# Substitutions in a nanobody designed against a leucine-rich repeat protein

The target was a leucine-rich repeat domain-containing protein from an unclassified Streptomyces, possibly a single domain of it. The site consisted mainly of loops, with short helical stretches and part of a strand.

Target sequence: MSRLPPTALLATVGNGLLFALDLDGLTAHRLSEVPAHPQVTVLTLSGERPMTIDALRGWEHPYDLDLRSPTAIPPMCAALRQSPQVTSLTVRAGVSEFLGAAVVPSVTTLRLNPFGELQDLGPLPRVFPSLRALRLTPHPRGAAIDPTPLEVLPGLTVDVTGFVEVSGGKGLEVGR

Starting nanobody, 112 residues: EVQLVESGGGLVQAGGSLRLSCVASGIDLSKYYLAWYRQPPGNERDWVATILGDDLFYADSVKGRFTVSRDNAKNTLYLQMNSLEPEDTATYYCWDSKYYIWGQGTLVTVSS

Computed backbone of the complex, before any changes:
């Protein structure tokens, strides 16, 4: 059996295998430094320590990548471009981090926990041209959201939670 | 409190070198990271480099020419820019992952 890091958990979830890793128990800053589990279909990284998703070699089939820790976005996007099986992505990042990031055509579902930086969603359609579902989770300051830049994405559902004002977004399905 | 203060921009000829500084006091790099971005005239901001823990990451357009380093005693992040090209002309910004704030930027102009 594969060796697990001290703060790792493997569990069956539905028809898939979840691997959860608490980064605060590790010295690694890059996912490539963690032994891969090729049968995993959901990868969850948690903790307050940031990690770079620099490569997904050996993680053959994660279709759901749940990054609850801070993540350096431009390296992650480059790695995801090489891992088209990842279609669902949860990240903890401001939208401005996607400026200059590689295009990731495979992601159709994005859950973004942005801090106070929701005003310019323009980078998202460029980075995620196939996006069909976007969830924006609460931020602490109640910034207004203008989803107008997202109108270029056909069939996009936008789900917004927290203390935010939503304006615009014609041609989008926007939920609260 | 966190303050991001960029300096070191100026006019330089193509092929030249320049070092930018970002004073970034009050940021715990075990939790947070810093990045350099640049905004060419008339264009959107574009990622240049990131420091995360001991790891350094560069955009393809600057690899081999730009180097990020830090001086922990001065709480300062540096961007050493070598072999500068006119396409490197931009306002350079330091950015932090804790407060998602930008400095006021420092202008770099590379003349041919």

Structures and effects on binding were all computed, not measured. Each mutant was compared with the parent, the best design up to that point. Numbering runs sequentially along each chain, without an antibody scheme, and every substitution was in the nanobody.

## Mutant 1

F to Y at position 57 (CDR2) accompanied Y to W at position 100 (CDR3). F57 had packed against target T52 and P75, and Y100 against target A93, G94, E97 and F115. The mutant ranked worse. It could not be placed reliably, and neither substitution could be singled out.

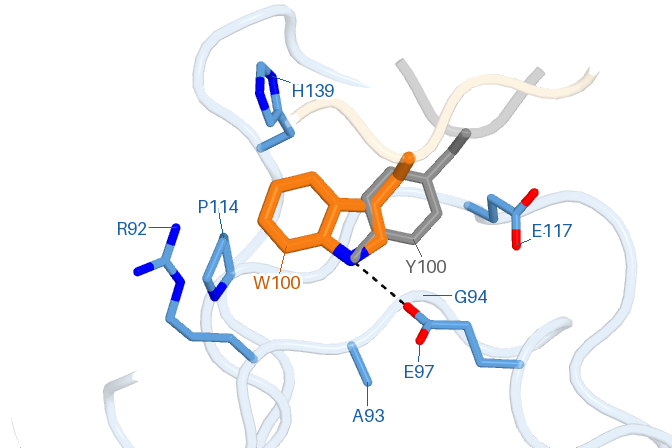
Y to W at position 100 near target A93, G94 and E97, with the old side chain gray, the new orange and the target blue. Dashes in these pictures mark polar contacts in a single prediction; the text counts only contacts that most of the models share.

## Mutant 2

CDR1 received S to D at position 30 and Y to L at position 33. S30 had no stable contact, whereas Y33 lay against target T71 and A72, hydrogen bonding to the T71 backbone and E97. Predicted binding was greatly reduced. The pose became uncertain, more plausibly through loss of the ring, although the added charge may have contributed.

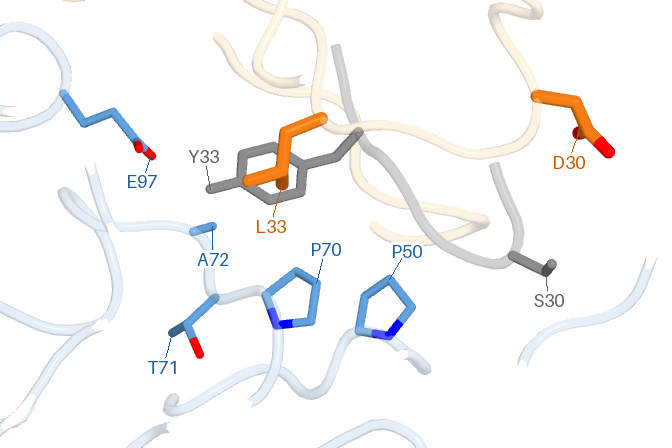
Y to L at position 33 and S to D at position 30, with target T71, A72 and E97.

## Mutant 3

Y to I at position 100 replaced the ring beside target G94 and E97. This was expected to reduce affinity. No dependable pose emerged; a branched hydrocarbon probably made a poor neighbor for the acidic E97.

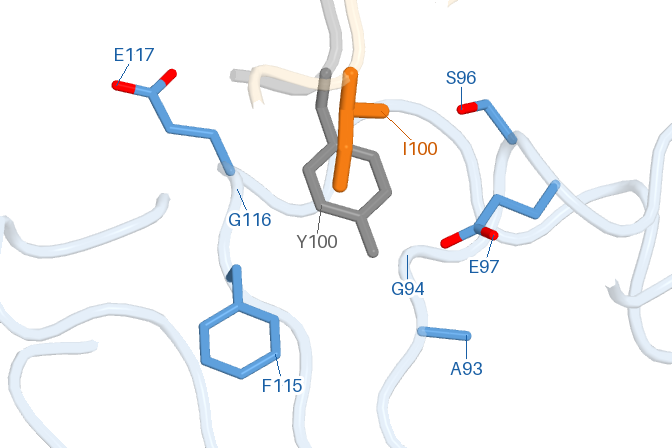
Y to I at position 100, beside target G94, E97 and F115.

## Mutant 4

Y to W at position 32 (CDR1) was paired with F to Y at position 57. Y32 had only grazed target P50, while F57 rested on target T52 and P75. The mutant ranked better and became the parent. W32 packed against target P50 and P70, Y57 kept the old contacts, and framework W47 reached target P75. Aromatic rings stack well on proline, which may explain the gain, but neither substitution was isolated.

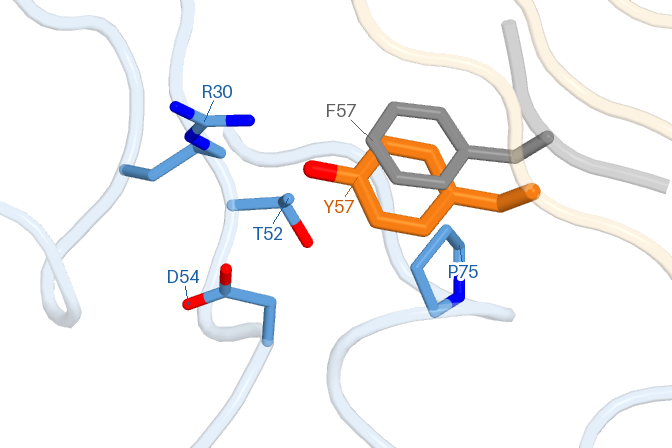
F to Y at position 57, near target T52 and P75.

## Mutant 5

CDR2 received L to M at position 52 and Y to E at position 57. L52 had nestled against target H29, P50, M51 and T52, and Y57 against target T52 and P75. Predicted binding fell sharply, with no convincing pose. A flexible chain and a carboxylate may both have been poor replacements in this packing.

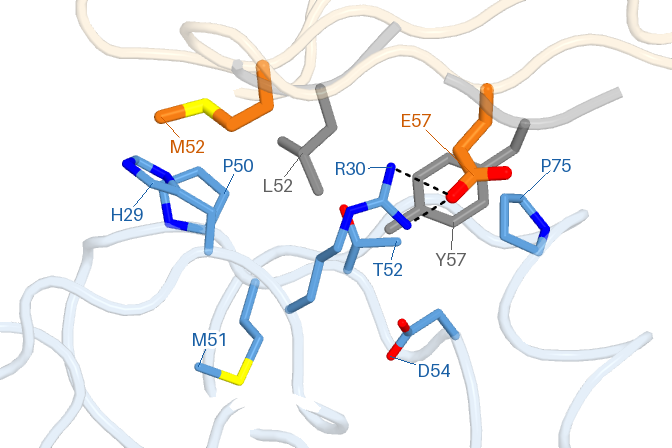
L to M at position 52 and Y to E at position 57, with target P50, T52 and P75.

## Mutant 6

Y to R at position 33 came with Y to F at position 57. Y33 had covered target P50, T71, A72 and E97, hydrogen bonding to the T71 backbone and E97; Y57 touched target T52 and P75. The pair ranked worse. R33 formed a salt bridge with target E97 and F57 additionally touched target A72, but the pose shifted, and nanobody W32, W47 and D55 lost packing contacts. The new ion pair apparently did not compensate.

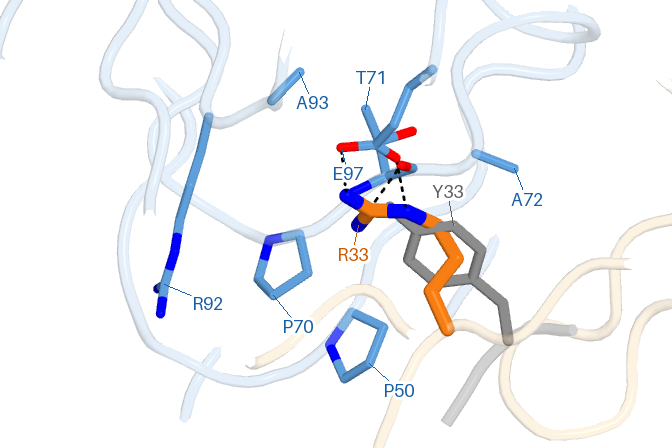
Y to R at position 33, with target T71, A72 and E97.

## Mutant 7

L to N at position 52 was combined with D to S at position 55 (CDR2). L52 had packed around target P50, and D55 formed a salt bridge with target R30. A large reduction in affinity was expected. The pose was unresolved, perhaps because nonpolar packing and charge pairing were removed together.

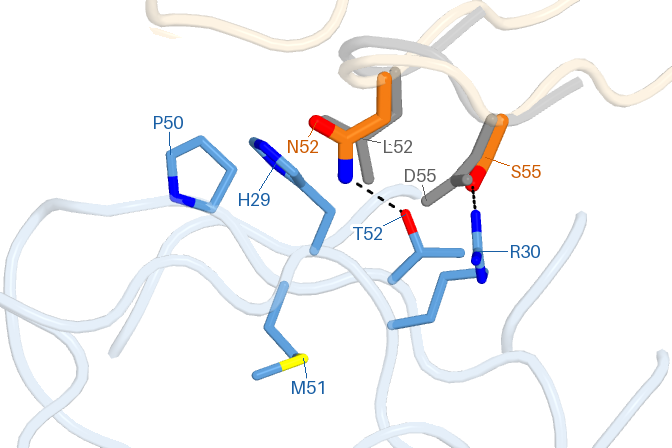
L to N at position 52 and D to S at position 55, near target R30 and P50.

## Mutant 8

Y to G at position 33 removed the side chain lying on target P50, T71, A72 and E97. The mutant ranked far worse and lacked a reliable pose. Glycine probably left a gap and also loosened the backbone.

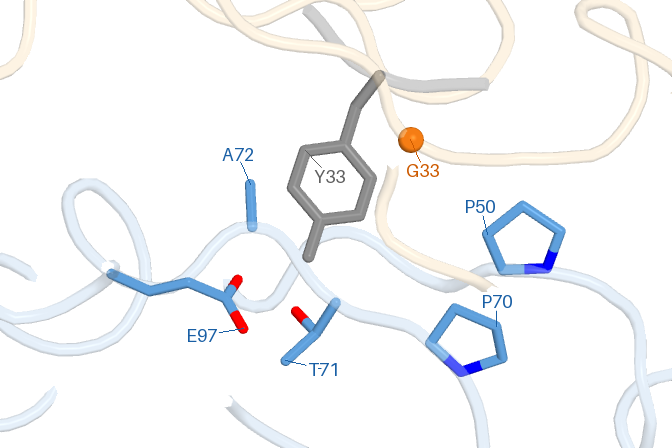
Y to G at position 33, opposite target P50, T71 and A72.

## Mutant 9

L to F at position 52 accompanied Y to A at position 100. L52 had touched target H29, P50, M51 and T52, while Y100 in this parent hydrogen bonded to target E97 and the G94 backbone. Predicted binding was reduced. F52 retained only target H29 and P50, and A100 touched only target F115. Either loss could have been responsible.

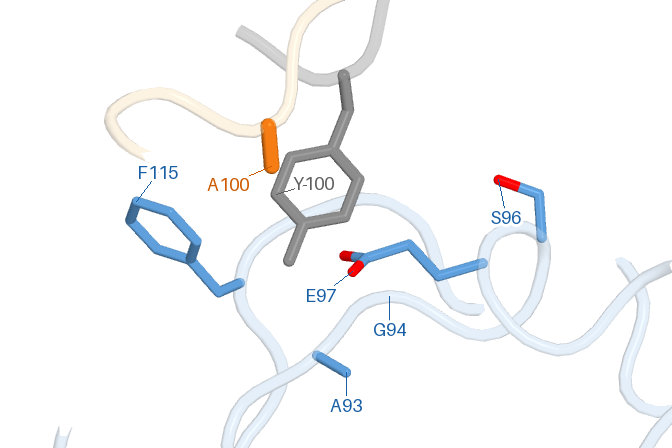
Y to A at position 100, with target G94, E97 and F115.

## Mutant 10

D to G at position 55 removed the carboxylate paired with target R30. The mutant ranked worse. G55 scarcely reached that arginine, and nanobody W32 and W47 lost contact with target P50 and G100, respectively. The unreplaced salt bridge was the likely cause.

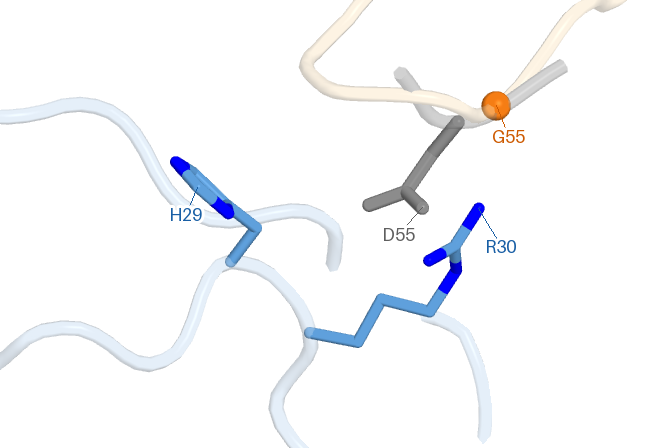
D to G at position 55, near target H29 and R30.

## Mutant 11

Y to H at position 33 was joined by Y to N at position 57. Y33 had spanned target P50, T71, A72 and E97, and Y57 target T52 and P75. Predicted binding was much reduced. H33 kept target T71 and A72, hydrogen bonding to the latter's backbone, while N57 kept only target P75. Nanobody D55 gained a hydrogen bond to target T52, but the smaller side chains apparently covered too little surface.

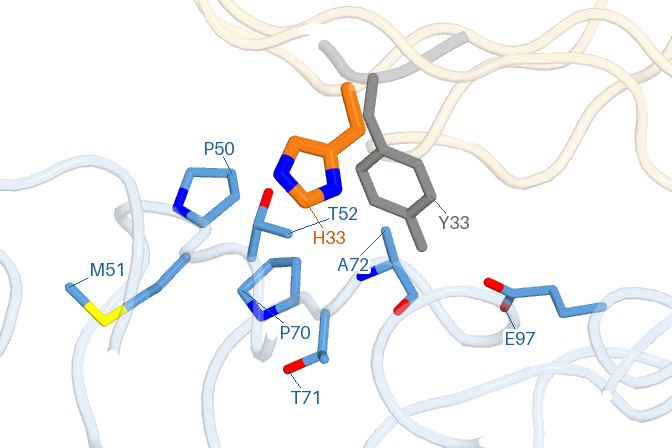
Y to H at position 33, with target P50, T71 and A72.

## Mutant 12

CDR1 received W to Y at position 32 and L to T at position 34. W32 had packed on target P50 and P70; L34 had no lasting contact. Predicted binding was improved, and both substitutions were carried forward. Neither new residue touched the target consistently, so contacts did not explain the gain. The tryptophan's packing was evidently dispensable in this combination.

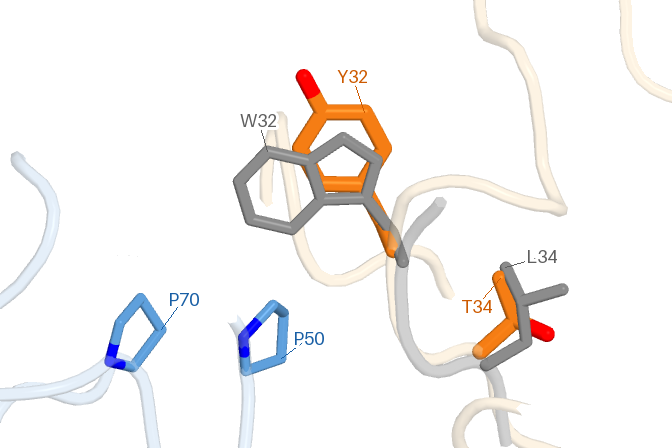
W to Y at position 32 and L to T at position 34, with target P50 and P70.

## Mutant 13

Y to N at position 100 replaced the residue hydrogen bonded to target E97 and the G94 backbone. The mutant ranked far worse, and its placement was uncertain. Asparagine, although polar, may have been too short to reach those partners.

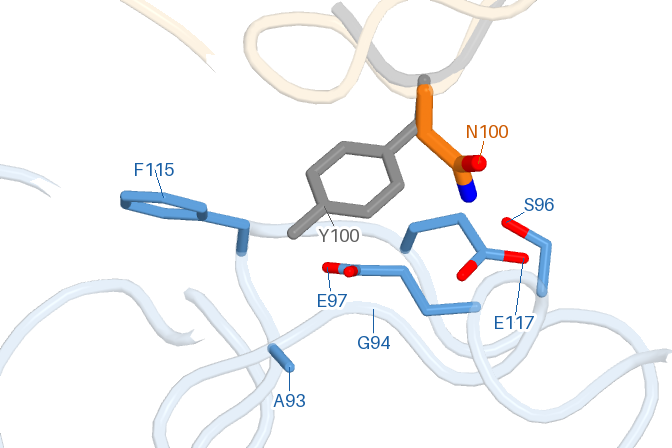
Y to N at position 100, overlaid on the parent's pose near target G94 and E97.

## Mutant 14

L to E at position 52 altered the side chain packed against target P50, M51 and T52. This was expected to reduce affinity greatly. No trustworthy pose remained, probably because burying a charge against this largely nonpolar patch was costly.

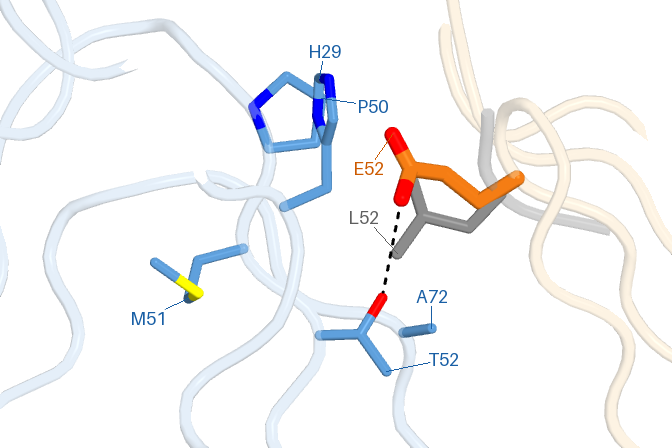
L to E at position 52, beside target P50, M51 and T52.

## Mutant 15

Y to K at position 100 replaced the ring that packed on and hydrogen bonded to target G94 and E97. The mutant ranked better and became the parent. K100 formed a salt bridge with target E97, although nanobody Y33 lost its packing on that residue and W102 on target L99. Lysine offered reach and positive charge, a combination that W, I, A and N lacked.

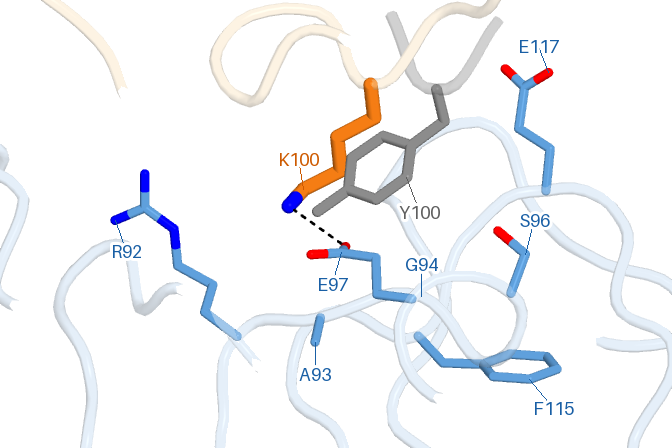
Y to K at position 100, with target G94 and E97.

## Mutant 16

Y to V at position 57 replaced the ring resting on target T52 and P75. Predicted binding was strongly reduced. V57 touched only target P75, and a new hydrogen bond from nanobody D55 to target T52 did not make up the loss. Valine seemed too short to span both residues.

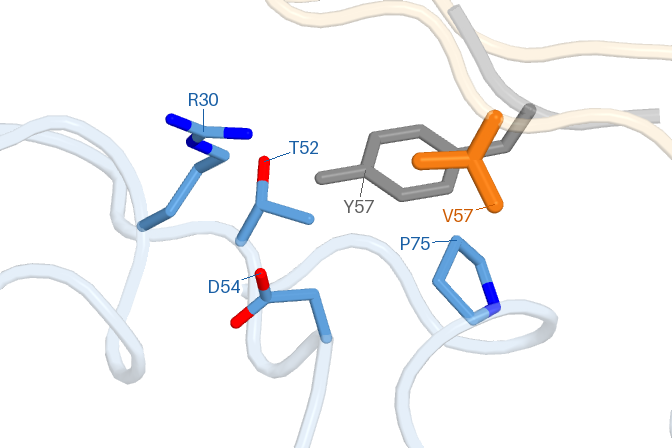
Y to V at position 57, near target T52 and P75.

## Mutant 17

Y to S at position 57 exchanged the same ring, on target T52 and P75, for a small polar group. The mutant ranked worse. S57 kept only target P75, nanobody D55 again bonded to target T52, and Y33 lost target P70. Insufficient reach again seemed likely, though the contacts did not explain why serine cost less than valine.

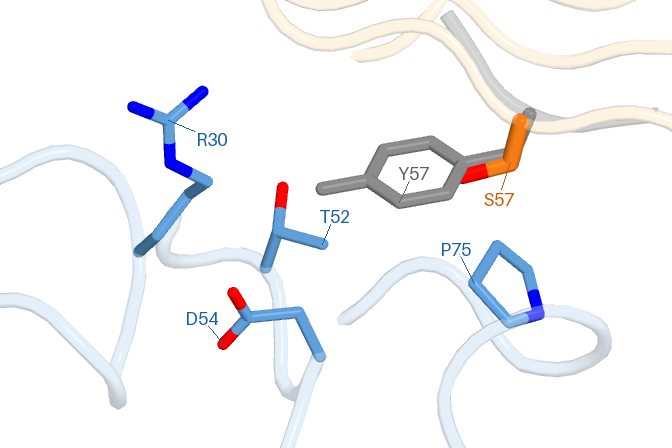
Y to S at position 57, near target T52 and P75.

## Mutant 18

Y to F at position 33 was combined with D to G at position 55. Y33 had packed on target P50, P70, T71 and A72 and hydrogen bonded to the T71 backbone; D55 paired with target R30. The substitutions were expected to enhance affinity, and both were kept. F33 preserved the packing without the hydroxyl. G55 made little contact, but the nanobody's own D54 took over the salt bridge to target R30. That handover may explain why glycine was tolerated here, unlike in mutant 10, though neither substitution could be credited alone.

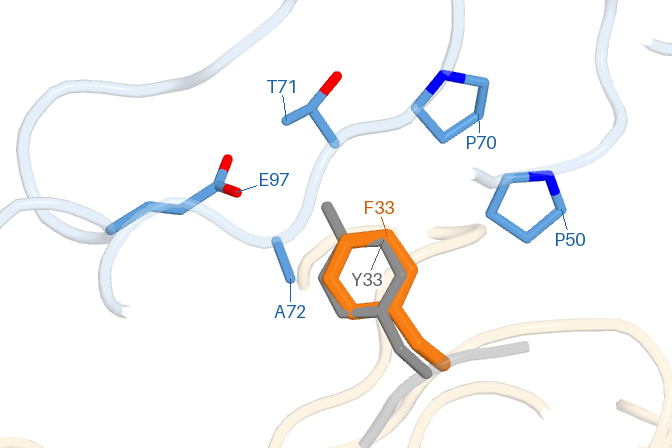
Y to F at position 33, with target P50, P70, T71 and A72.

## The final design

Mutant 18 was the best overall, ranking far better than the start, with a confidently predicted interface. It carried the new residues F33, T34, G55, Y57 and K100.

Final sequence: EVQLVESGGGLVQAGGSLRLSCVASGIDLSKYFTAWYRQPPGNERDWVATILGDGLYYADSVKGRFTVSRDNAKNTLYLQMNSLEPEDTATYYCWDSKYKIWGQGTLVTVSS

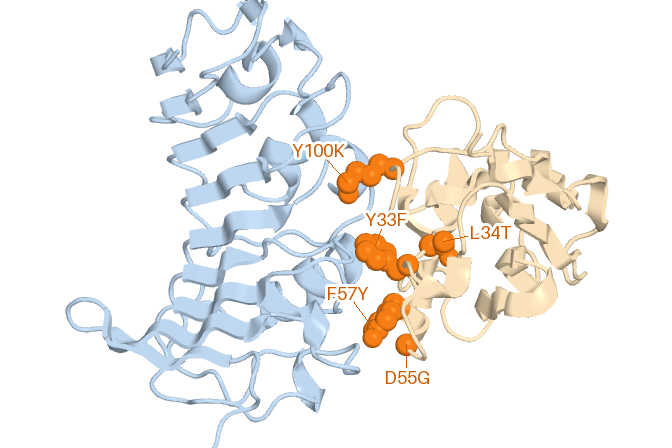
The final complex, with the target pale blue, the nanobody pale orange and side chains differing from the start as orange spheres.

The predictions favored a packed center flanked by complementary charges. In the center, they preferred a six-membered aromatic ring at nanobody position 33 over target P50, P70, T71 and A72, leucine at 52 against target H29 and P50 to T52, and an aromatic ring at 57 spanning target T52 and P75. On the flanks, they favored lysine at 100 for target E97 and an aspartate at 54 or 55 for target R30.

Unchanged nanobody residues completed the modelled interface. Y37 packed on target L99 and hydrogen bonded to the E97 backbone, W47 packed on target P74, P75 and G100, and W95 lay against target E97.

The predictions disfavored small side chains at 33 or 57, a negative charge at 52, short uncharged residues at 100, and leaving target R30 without an acidic partner.